Mutating a Minibinder Against LSm1

The binder covered several β-strands of the U6 snRNA-associated Sm-like protein LSm1 from Rhabditida, along with nearby loops and part of a helix. This surface mixed hydrophobic side chains, charged groups and accessible backbone.

Target sequence: MELPDPYLAGAVSLLESLGKKVIVQLRDSRTLIGILSSIDQFGNLVLDETIERIHVDKCYGDIPRGVFLIRGENVVLTGEIDETKKVDLKEVDVTEILNMQQEKIEEKKAEIERRVKILADKGYNISEEKMRYSELLLEDIY

Starting minibinder, 86 residues: SLEELKKGKKQVEKAFDELIEKAKKAEKATGEEREKLKEEILKGHRELWINASNLHIPEIFSNPPSVSDLKASKKFLSSLFGVDDN

Structure prediction before any mutation:
Amino acid sequence: MELPDPYLAGAVSLLESLGKKVIVQLRDSRTLIGILSSIDQFGNLVLDETIERIHVDKCYGDIPRGVFLIRGENVVLTGEIDETKKVDLKEVDVTEILNMQQEKIEEKKAEIERRVKILADKGYNISEEKMRYSELLLEDIY
Amino acid sequence: SLEELKKGKKQVEKAFDELIEKAKKAEKATGEEREKLKEEILKGHRELWINASNLHIPEIFSNPPSVSDLKASKKFLSSLFGVDDN
């Protein structure tokens, strides 16, 4: 069984980040930051001192995850963090960021319900439009 | 300045919207057209991460990013500008 050239080349390039702080974007929209402790030939990663970073509006919060195994098939992108680039975001504690995230989700659900009701008053298929509309609004959050 | 941050955010979001449209076309395309679209999507996605993030070494994509992958990246990179969506 042969590995694809892009996969092998990417795995070799990531070896230079071993022991360094990396960011990993996952296919389910989670963002992980941790110290890259290992990578195998299939692109599976182990991160140490891992946090999951959640962004809401101008804030972010970090959930400690410890040692984290990431299957390569779930990785969208990895990269070494450039500490010289700064972002103007406020760090808040885990409880606050989770509350903010839940509030944002509830606000979007209420907006979806309001807009679906308007469409229903005009005779549209409520369940199909609700599904389609919720995808569009949740994209703005996630 | 705030206006520069808003302009940069809109530019990133527009670029992602273009990549998302290419990904939707790639889902329906076959043969050479599909492979060309996949290559354009991969290259554009990598460039957006390099230009809009604090990454030093952008790395592995095991497959060309899907529509959902691009939406996740758009959300993340847009949030780095620290400005409201409104």
């Amino acid at each position: 069984m042969e590995l694809p050239d892009p996969y092998l080349a990417g795995a070799v390039s990531l070896l230079e980040s071993l022991g360094k702080k990396v960011i990993v974007q996952l296919r389910d929209s989670r963002t992980l930051i941790g110290i890259l402790s290992s990578i195998d030939q299939f692109g599976n990663l182990v991160l140490d001192e891992t946090i999951e970073r959640i962004h809401v509006d101008k804030c972010y919060g970090d959930i400690p995850r410890g040692v984290f195994l990431i299957r390569g098939e779930n990785v969208v992108l990895t990269g070494e963090i450039d500490e010289t680039k700064k972002v103007d975001l406020k760090e808040v504690d885990v409880t606050e960021i989770l509350n903010m995230q839940q509030e944002k989700i509830e606000e979007k659900k209420a907006e979806i319900e309001r807009r679906v009701k308007i469409l229903a008053d005009k005779g549209y298929n409520i369940s199909e439009e609700k599904m389609r509309y919720s995808e569009l609004l949740l994209e703005d959050i996630y | 300045s705030l206006e520069e941050l808003k302009k940069g955010k809109k530019q990133v979001e527009k670029a992602f919207d273009e990549l998302i449209e290419k990904a939707k076309k790639a889902e329906k395309a076959t043969g050479e057209e599909r492979e060309k679209l996949k290559e354009e999507i991969l290259k554009g996605h990598r460039e957006l991460w390099i230009n809009a993030s604090n990454l030093h070494i952008p790395e592995i994509f095991s497959n060309p990013p899907s529509v959902s992958d691009l939406k996740a990246s758009k959300k993340f990179l847009s949030s780095l500008f620290g400005v409201d969506d409104n």

All structures and outcomes were computed, and none was confirmed by experiment. Each variant was made from the running best, initially the starting design. Mutated positions always belong to the binder.

1. Judged against the running best, isoleucine in place of Ser62 with glutamate in place of Asp69 conferred greatly diminished predicted binding. Ser62 had only grazed the target, whereas Asp69 had formed a salt bridge with target Arg27 and rested on target Val76. Glutamate's extra length may have spoiled that fit, but no reliable pose emerged.

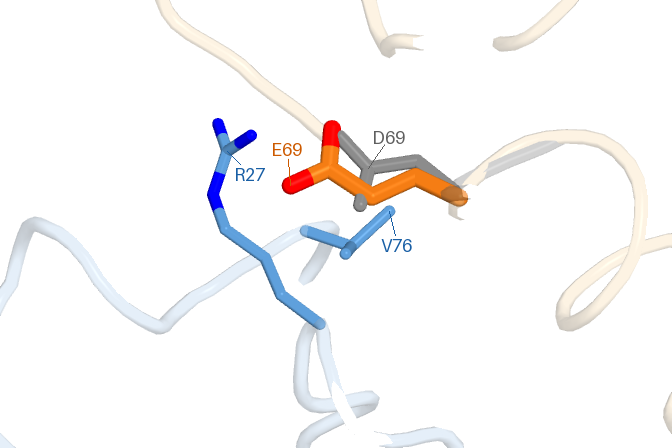
Glutamate (new, orange) in place of Asp69 (old, gray), laid onto the earlier pose beside target Arg27 and Val76 (blue). Only one of the repeated predictions is pictured each time, with dashes for its possible hydrogen bonds; the text follows the consensus of the predictions, so the two can differ.

2. Once tyrosine in place of Glu59 and glutamate in place of Gly82 were introduced, the modelled interaction weakened sharply. Glu59 had hydrogen-bonded to Ser13 and touched Leu14 on the target's helix, while Gly82 was peripheral. The variant could not be placed confidently, leaving the cause unresolved.

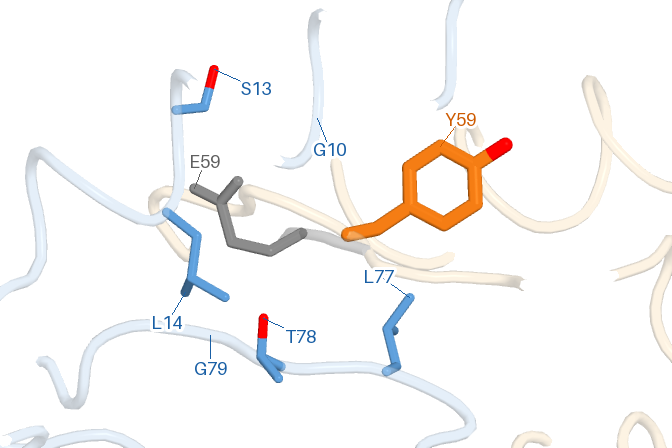
Tyrosine in place of Glu59, with target Ser13, Leu14 and Thr78.

3. When we introduced lysine in place of Leu55 and threonine in place of Lys71, we saw looser predicted binding. Leu55, in the binder's loop, had lain against target Ile23 and Gly79; Lys71 had no lasting partner. The new pose was uncertain, but a charge probably suited that nonpolar patch poorly.

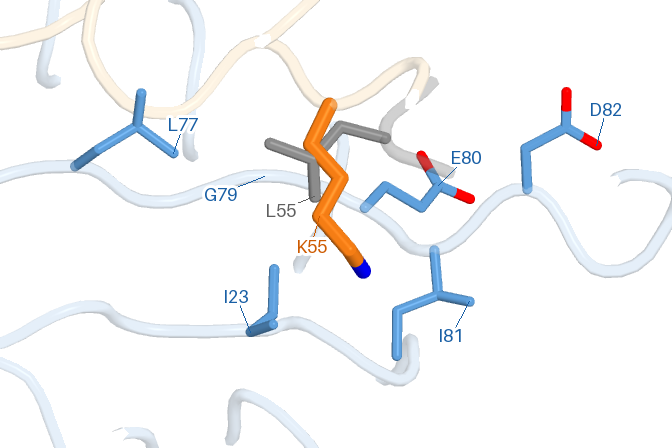
Lysine in place of Leu55, laid onto the earlier pose near target Ile23 and Gly79.

4. When glutamate in place of His45, histidine in place of Pro58 and glutamate in place of Asp69 were tested, the prediction came out far behind the running best. No dependable pose remained. Of the replaced residues, only Asp69 had made substantial contact, again casting suspicion on its mutation.

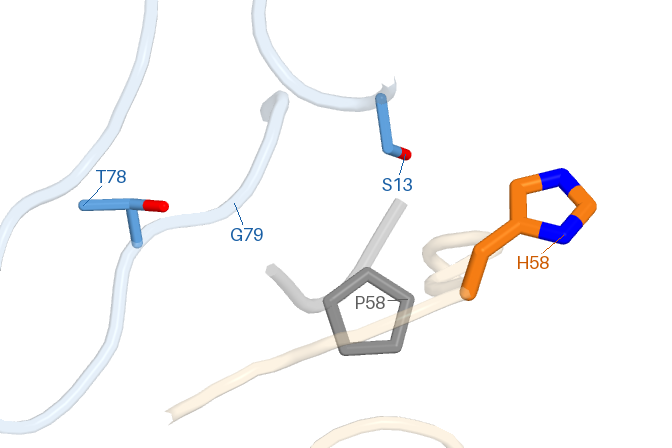
Histidine in place of Pro58, laid onto the earlier pose near target Thr78 and Gly79.

5. According to the prediction, the variant with aspartate in place of Ser53 and tyrosine in place of Asn63 bound far worse than the running best. The backbone of Ser53 had hydrogen-bonded to target Lys85, and Asn63 had no consistent contact. With the new pose unsettled, these contacts did not explain the loss.

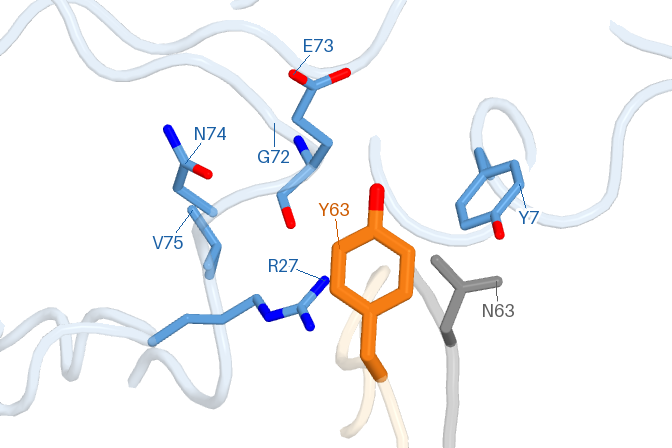
Tyrosine in place of Asn63, with target Arg27, Asn74 and Val75.

6. Consider histidine in place of Pro58, lysine in place of Glu59 and phenylalanine in place of Leu80, which together improved predicted binding. The binder shifted. Unlike proline, histidine has a backbone NH to donate, and His58 paired with the backbone of target Glu80 while also hydrogen-bonding to target Asp82. Lys59 left target Ser13 for a salt bridge with target Glu80, despite the target's like-charged Lys20 nearby. Phe80 only brushed target Val87, where leucine had packed, so the loop seemed the likelier source of the gain. All three mutations were carried forward.

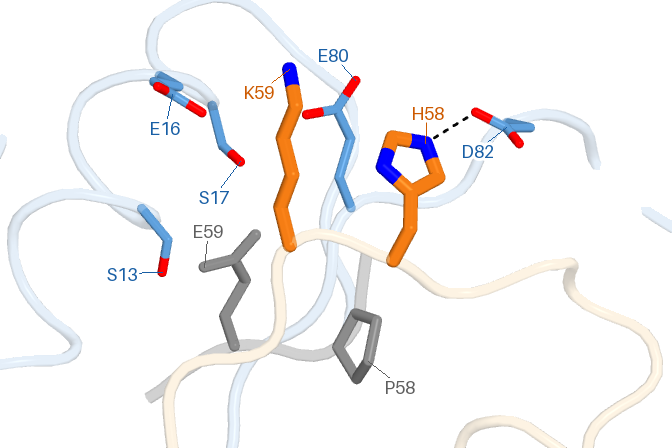
Lysine in place of Glu59 and histidine in place of Pro58 near target Glu80 and Asp82, with the old binder laid onto the new pose.

7. Judged against the running best, lysine in place of Phe61 with aspartate in place of Asn63 conferred diminished predicted binding. Lys61 kept the backbone pairing with target Thr78 but lost the ring's contacts with target Tyr7, Gly10 and Ala11. Asp63 gave up hydrogen bonds to target Val75 and Val76. Either loss could have mattered in this pose.

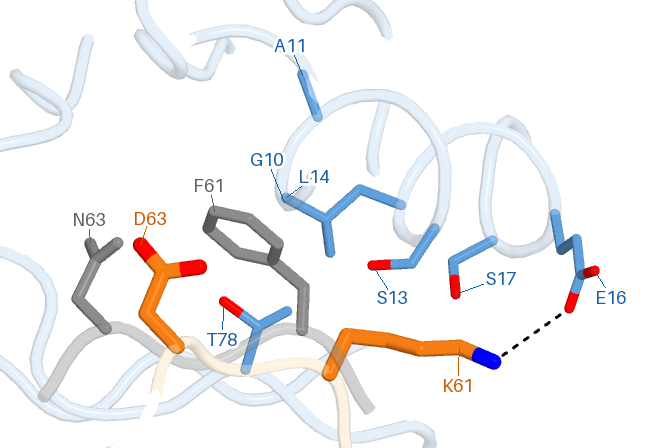
Lysine in place of Phe61 and aspartate in place of Asn63, with target Gly10, Leu14 and Thr78.

8. Once proline in place of His56 and aspartate in place of Asn63 were introduced, the modelled interaction strengthened. His56 had leaned on target Asp82 and Lys85. In a shifted pose, Pro56 met the target's hydrophobic Ile81 and Val87 and paired with the backbone of target Asp82. Proline's rigid ring may have shaped the loop favorably, whereas Asp63 again made no lasting contact. Both mutations were kept.

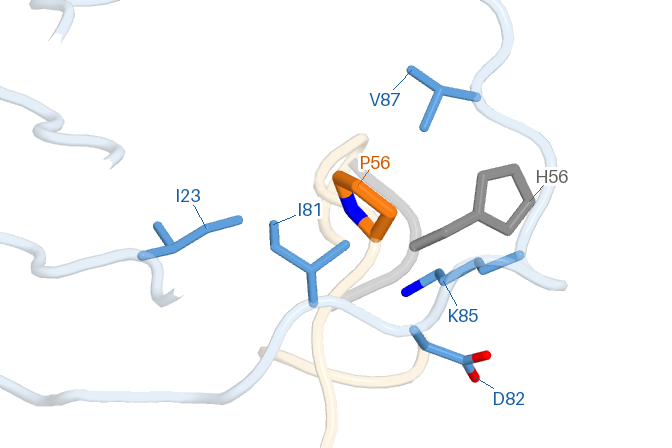
Proline in place of His56 near target Ile81, Asp82 and Val87, with the old binder laid onto the new pose.

9. When we introduced tryptophan in place of Phe61 and glutamate in place of Ser79, predicted binding held about steady. Trp61 preserved contacts with target Leu14 and Thr78 and traded packing on target Ser13 for packing and a hydrogen bond at target Gly10. Position 79 stayed marginal. Neither mutation was kept.

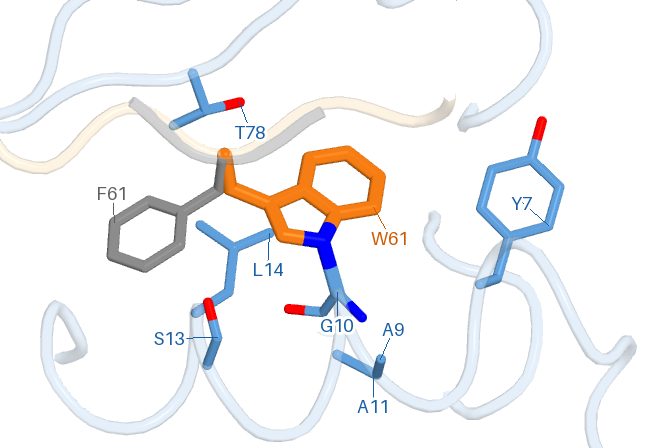
Tryptophan in place of Phe61, with target Gly10, Leu14 and Thr78.

10. When tryptophan in place of Lys75 and glutamate in place of Asp84 were tested, the prediction came out roughly level with the running best. Lys75 had rested on target Leu138, while Trp75 merely skimmed target Ser29, and position 84 scarcely reached the target. These contacts apparently mattered little, and the running best stood.

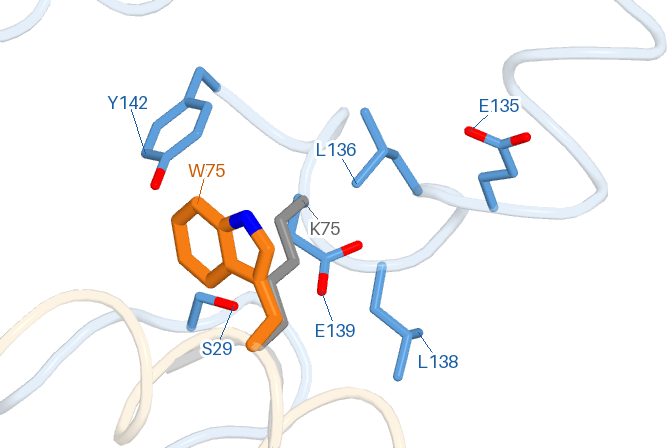
Tryptophan in place of Lys75, with target Ser29 and Leu138.

11. According to the prediction, the variant with threonine in place of Asn54 and isoleucine in place of Pro56 bound far worse than the running best. Asn54 had packed against target Leu89, and Pro56 against target Ile81 and Val87. Two β-branched residues may have distorted the loop, though no trustworthy pose was available to show it.

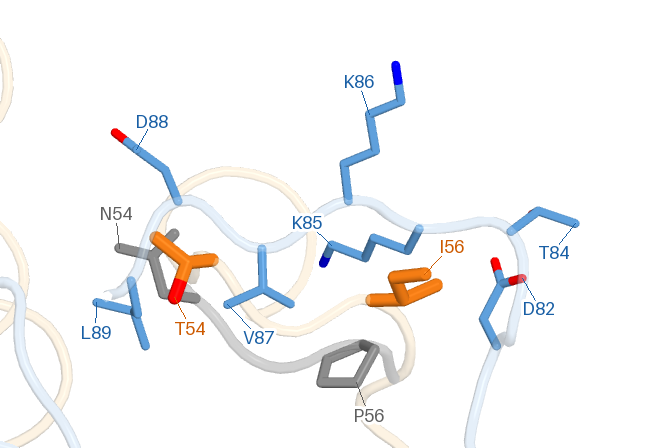
Isoleucine in place of Pro56 and threonine in place of Asn54, laid onto the earlier pose near target Asp82, Val87 and Leu89.

12. Consider phenylalanine in place of Leu5, valine in place of Phe80 and asparagine in place of Asp84, which together worsened predicted binding. Phe80 had spanned target His55 and Leu89, but the smaller valine reached only the histidine. That loss perhaps outweighed Phe5's new packing against target Lys58. Position 84 remained unengaged.

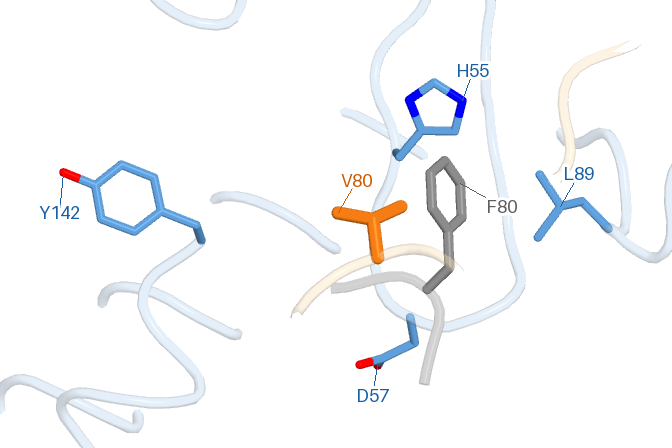
Valine in place of Phe80, with target His55 and Leu89.

13. Judged against the running best, lysine in place of Phe61 with lysine in place of Ala72 conferred improved predicted binding. Lys61 retained contacts with target Ser13, Leu14 and Thr78 and added a salt bridge to target Glu16. That bridge had been absent in variant 7, before the latest shift in pose. Lys72 hydrogen-bonded to the backbone of target Arg27, whereas alanine had hardly touched the target. Either lysine could have helped, and both were carried forward.

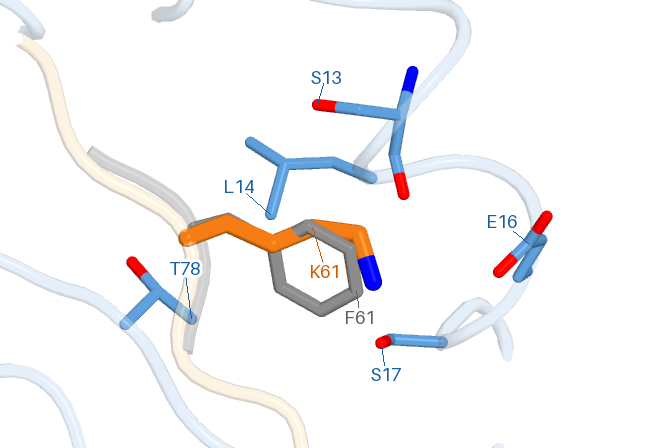
Lysine in place of Phe61, with target Ser13, Leu14 and Glu16.

14. Once alanine in place of Pro56 and glutamate in place of Asp69 were introduced, the modelled interaction weakened severely. Pro56 had nestled against target Ile23 and Val87, and Asp69 had paired with target Arg27. A more flexible loop or a misplaced carboxylate was plausible, but no convincing pose was found.

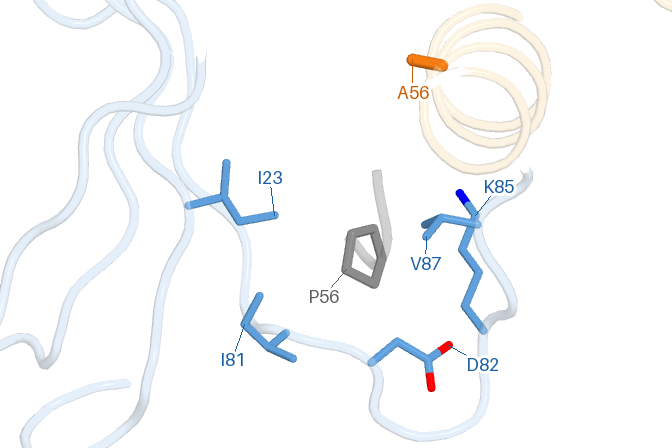
Alanine in place of Pro56, laid onto the earlier pose near target Ile23 and Val87.

15. When we introduced glutamate in place of Leu55 and valine in place of Lys75, we saw looser predicted binding. Glu55 gained a salt bridge to target Arg53 and a hydrogen bond to target His55, but lost leucine's contacts with target Thr31 and Lys85. The binder's Ile50 and Asn54 also lost hydrogen bonds. Val75 still touched target Glu139 and Asp140, suggesting that the cost lay around the loop.

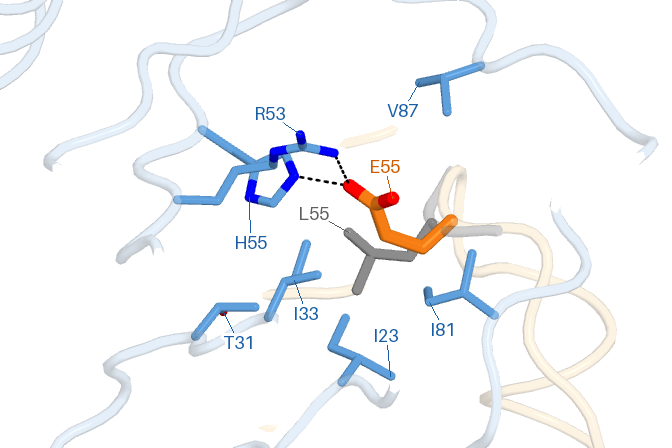
Glutamate in place of Leu55, with target Ile23, Arg53 and His55.

16. When leucine in place of Ile60, tyrosine in place of Phe76 and leucine in place of Gly82 were tested, the prediction came out far behind the running best. Ile60 had sat on target Leu77, while the other two made only glancing contact. Without a reliable pose, the cause stayed unclear.

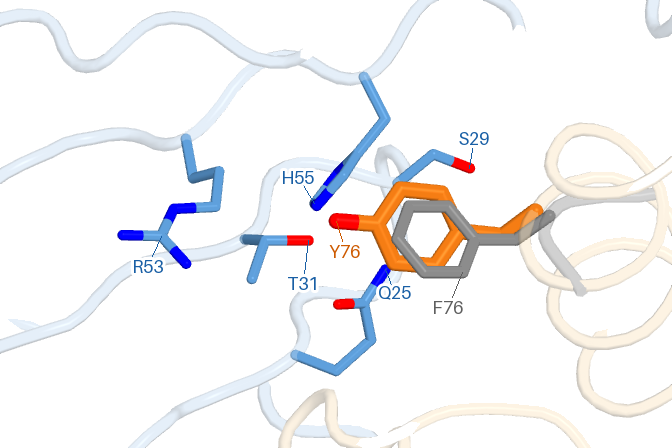
Tyrosine in place of Phe76, laid onto the earlier pose near target Gln25, Thr31 and His55.

17. According to the prediction, the variant with leucine in place of Ile50, histidine in place of Lys61 and proline in place of Gly82 bound about as well as the running best. Leu50 kept the backbone hydrogen bond to target Lys85. His61 exchanged the salt bridge for a hydrogen bond to target Ser13, and Pro82 settled against target Asp57 and Lys58. Gains and losses seemingly balanced, and none of the mutations was kept.

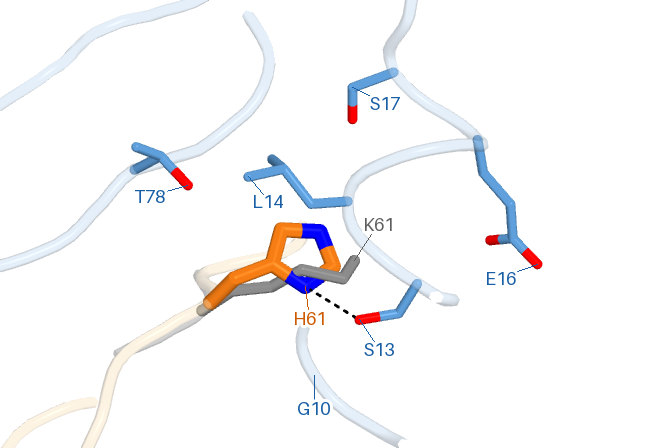
Histidine in place of Lys61, with target Ser13, Leu14 and Glu16.

18. Consider isoleucine in place of Trp49, histidine in place of Leu55 and threonine in place of Phe76, which together greatly worsened predicted binding. Trp49 had covered target Gln25 and Leu77, Leu55 had covered target Ile23 and Thr31, and Phe76 had touched only lightly. Smaller or more polar residues probably eroded this packing, although the new pose was uncertain.

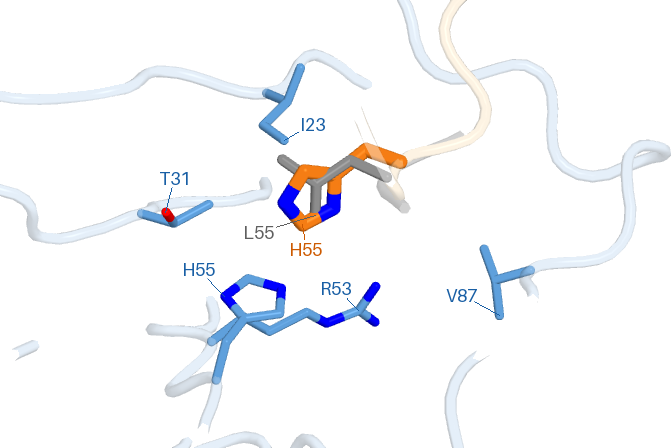
Histidine in place of Leu55, with target Ile23 and Thr31.

The best design overall was variant 13, predicted to bind far better than the start. It carried the new residues Pro56, His58, Lys59, Lys61, Asp63, Lys72 and Phe80.

Final sequence: SLEELKKGKKQVEKAFDELIEKAKKAEKATGEEREKLKEEILKGHRELWINASNLPIHKIKSDPPSVSDLKKSKKFLSSFFGVDDN

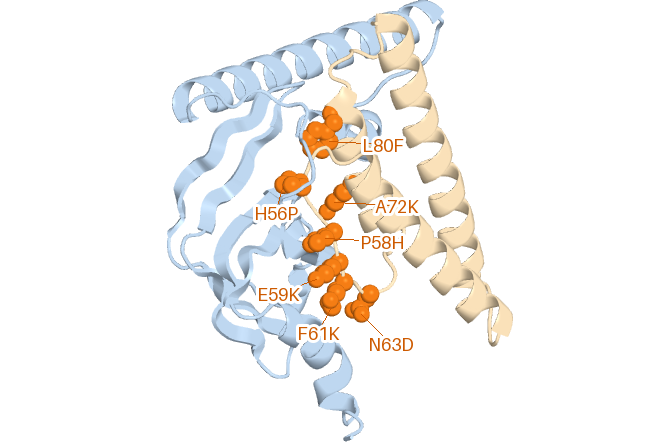
The final complex, with the target pale blue, the binder pale orange and the side chains that differ from the start as orange spheres.

The predictions favored a binder whose loop, from position 54 to 62, followed the target's strands and paired with the backbone of target Thr78, Glu80 and Asp82. Its preferred side chains were nonpolar Leu55, Pro56 and Ile57 over target Ile23, then histidine at 58, and lysines at 59 and 61 facing target Glu80 and Glu16. Position 61 also accepted aromatic rings, and its lysine seemed to depend on context. The binder's Trp49 and Ile60 covered target Leu77. On the binder's third helix, Asp69 and Lys72 engaged target Arg27, and bulky Phe80 spanned target His55 and Leu89.

The predictions disfavored charged or polar residues at binder position 55, replacement of Pro56, glutamate at 69 and a small side chain at 80. Because every variant combined mutations, each of these preferences remained an inference.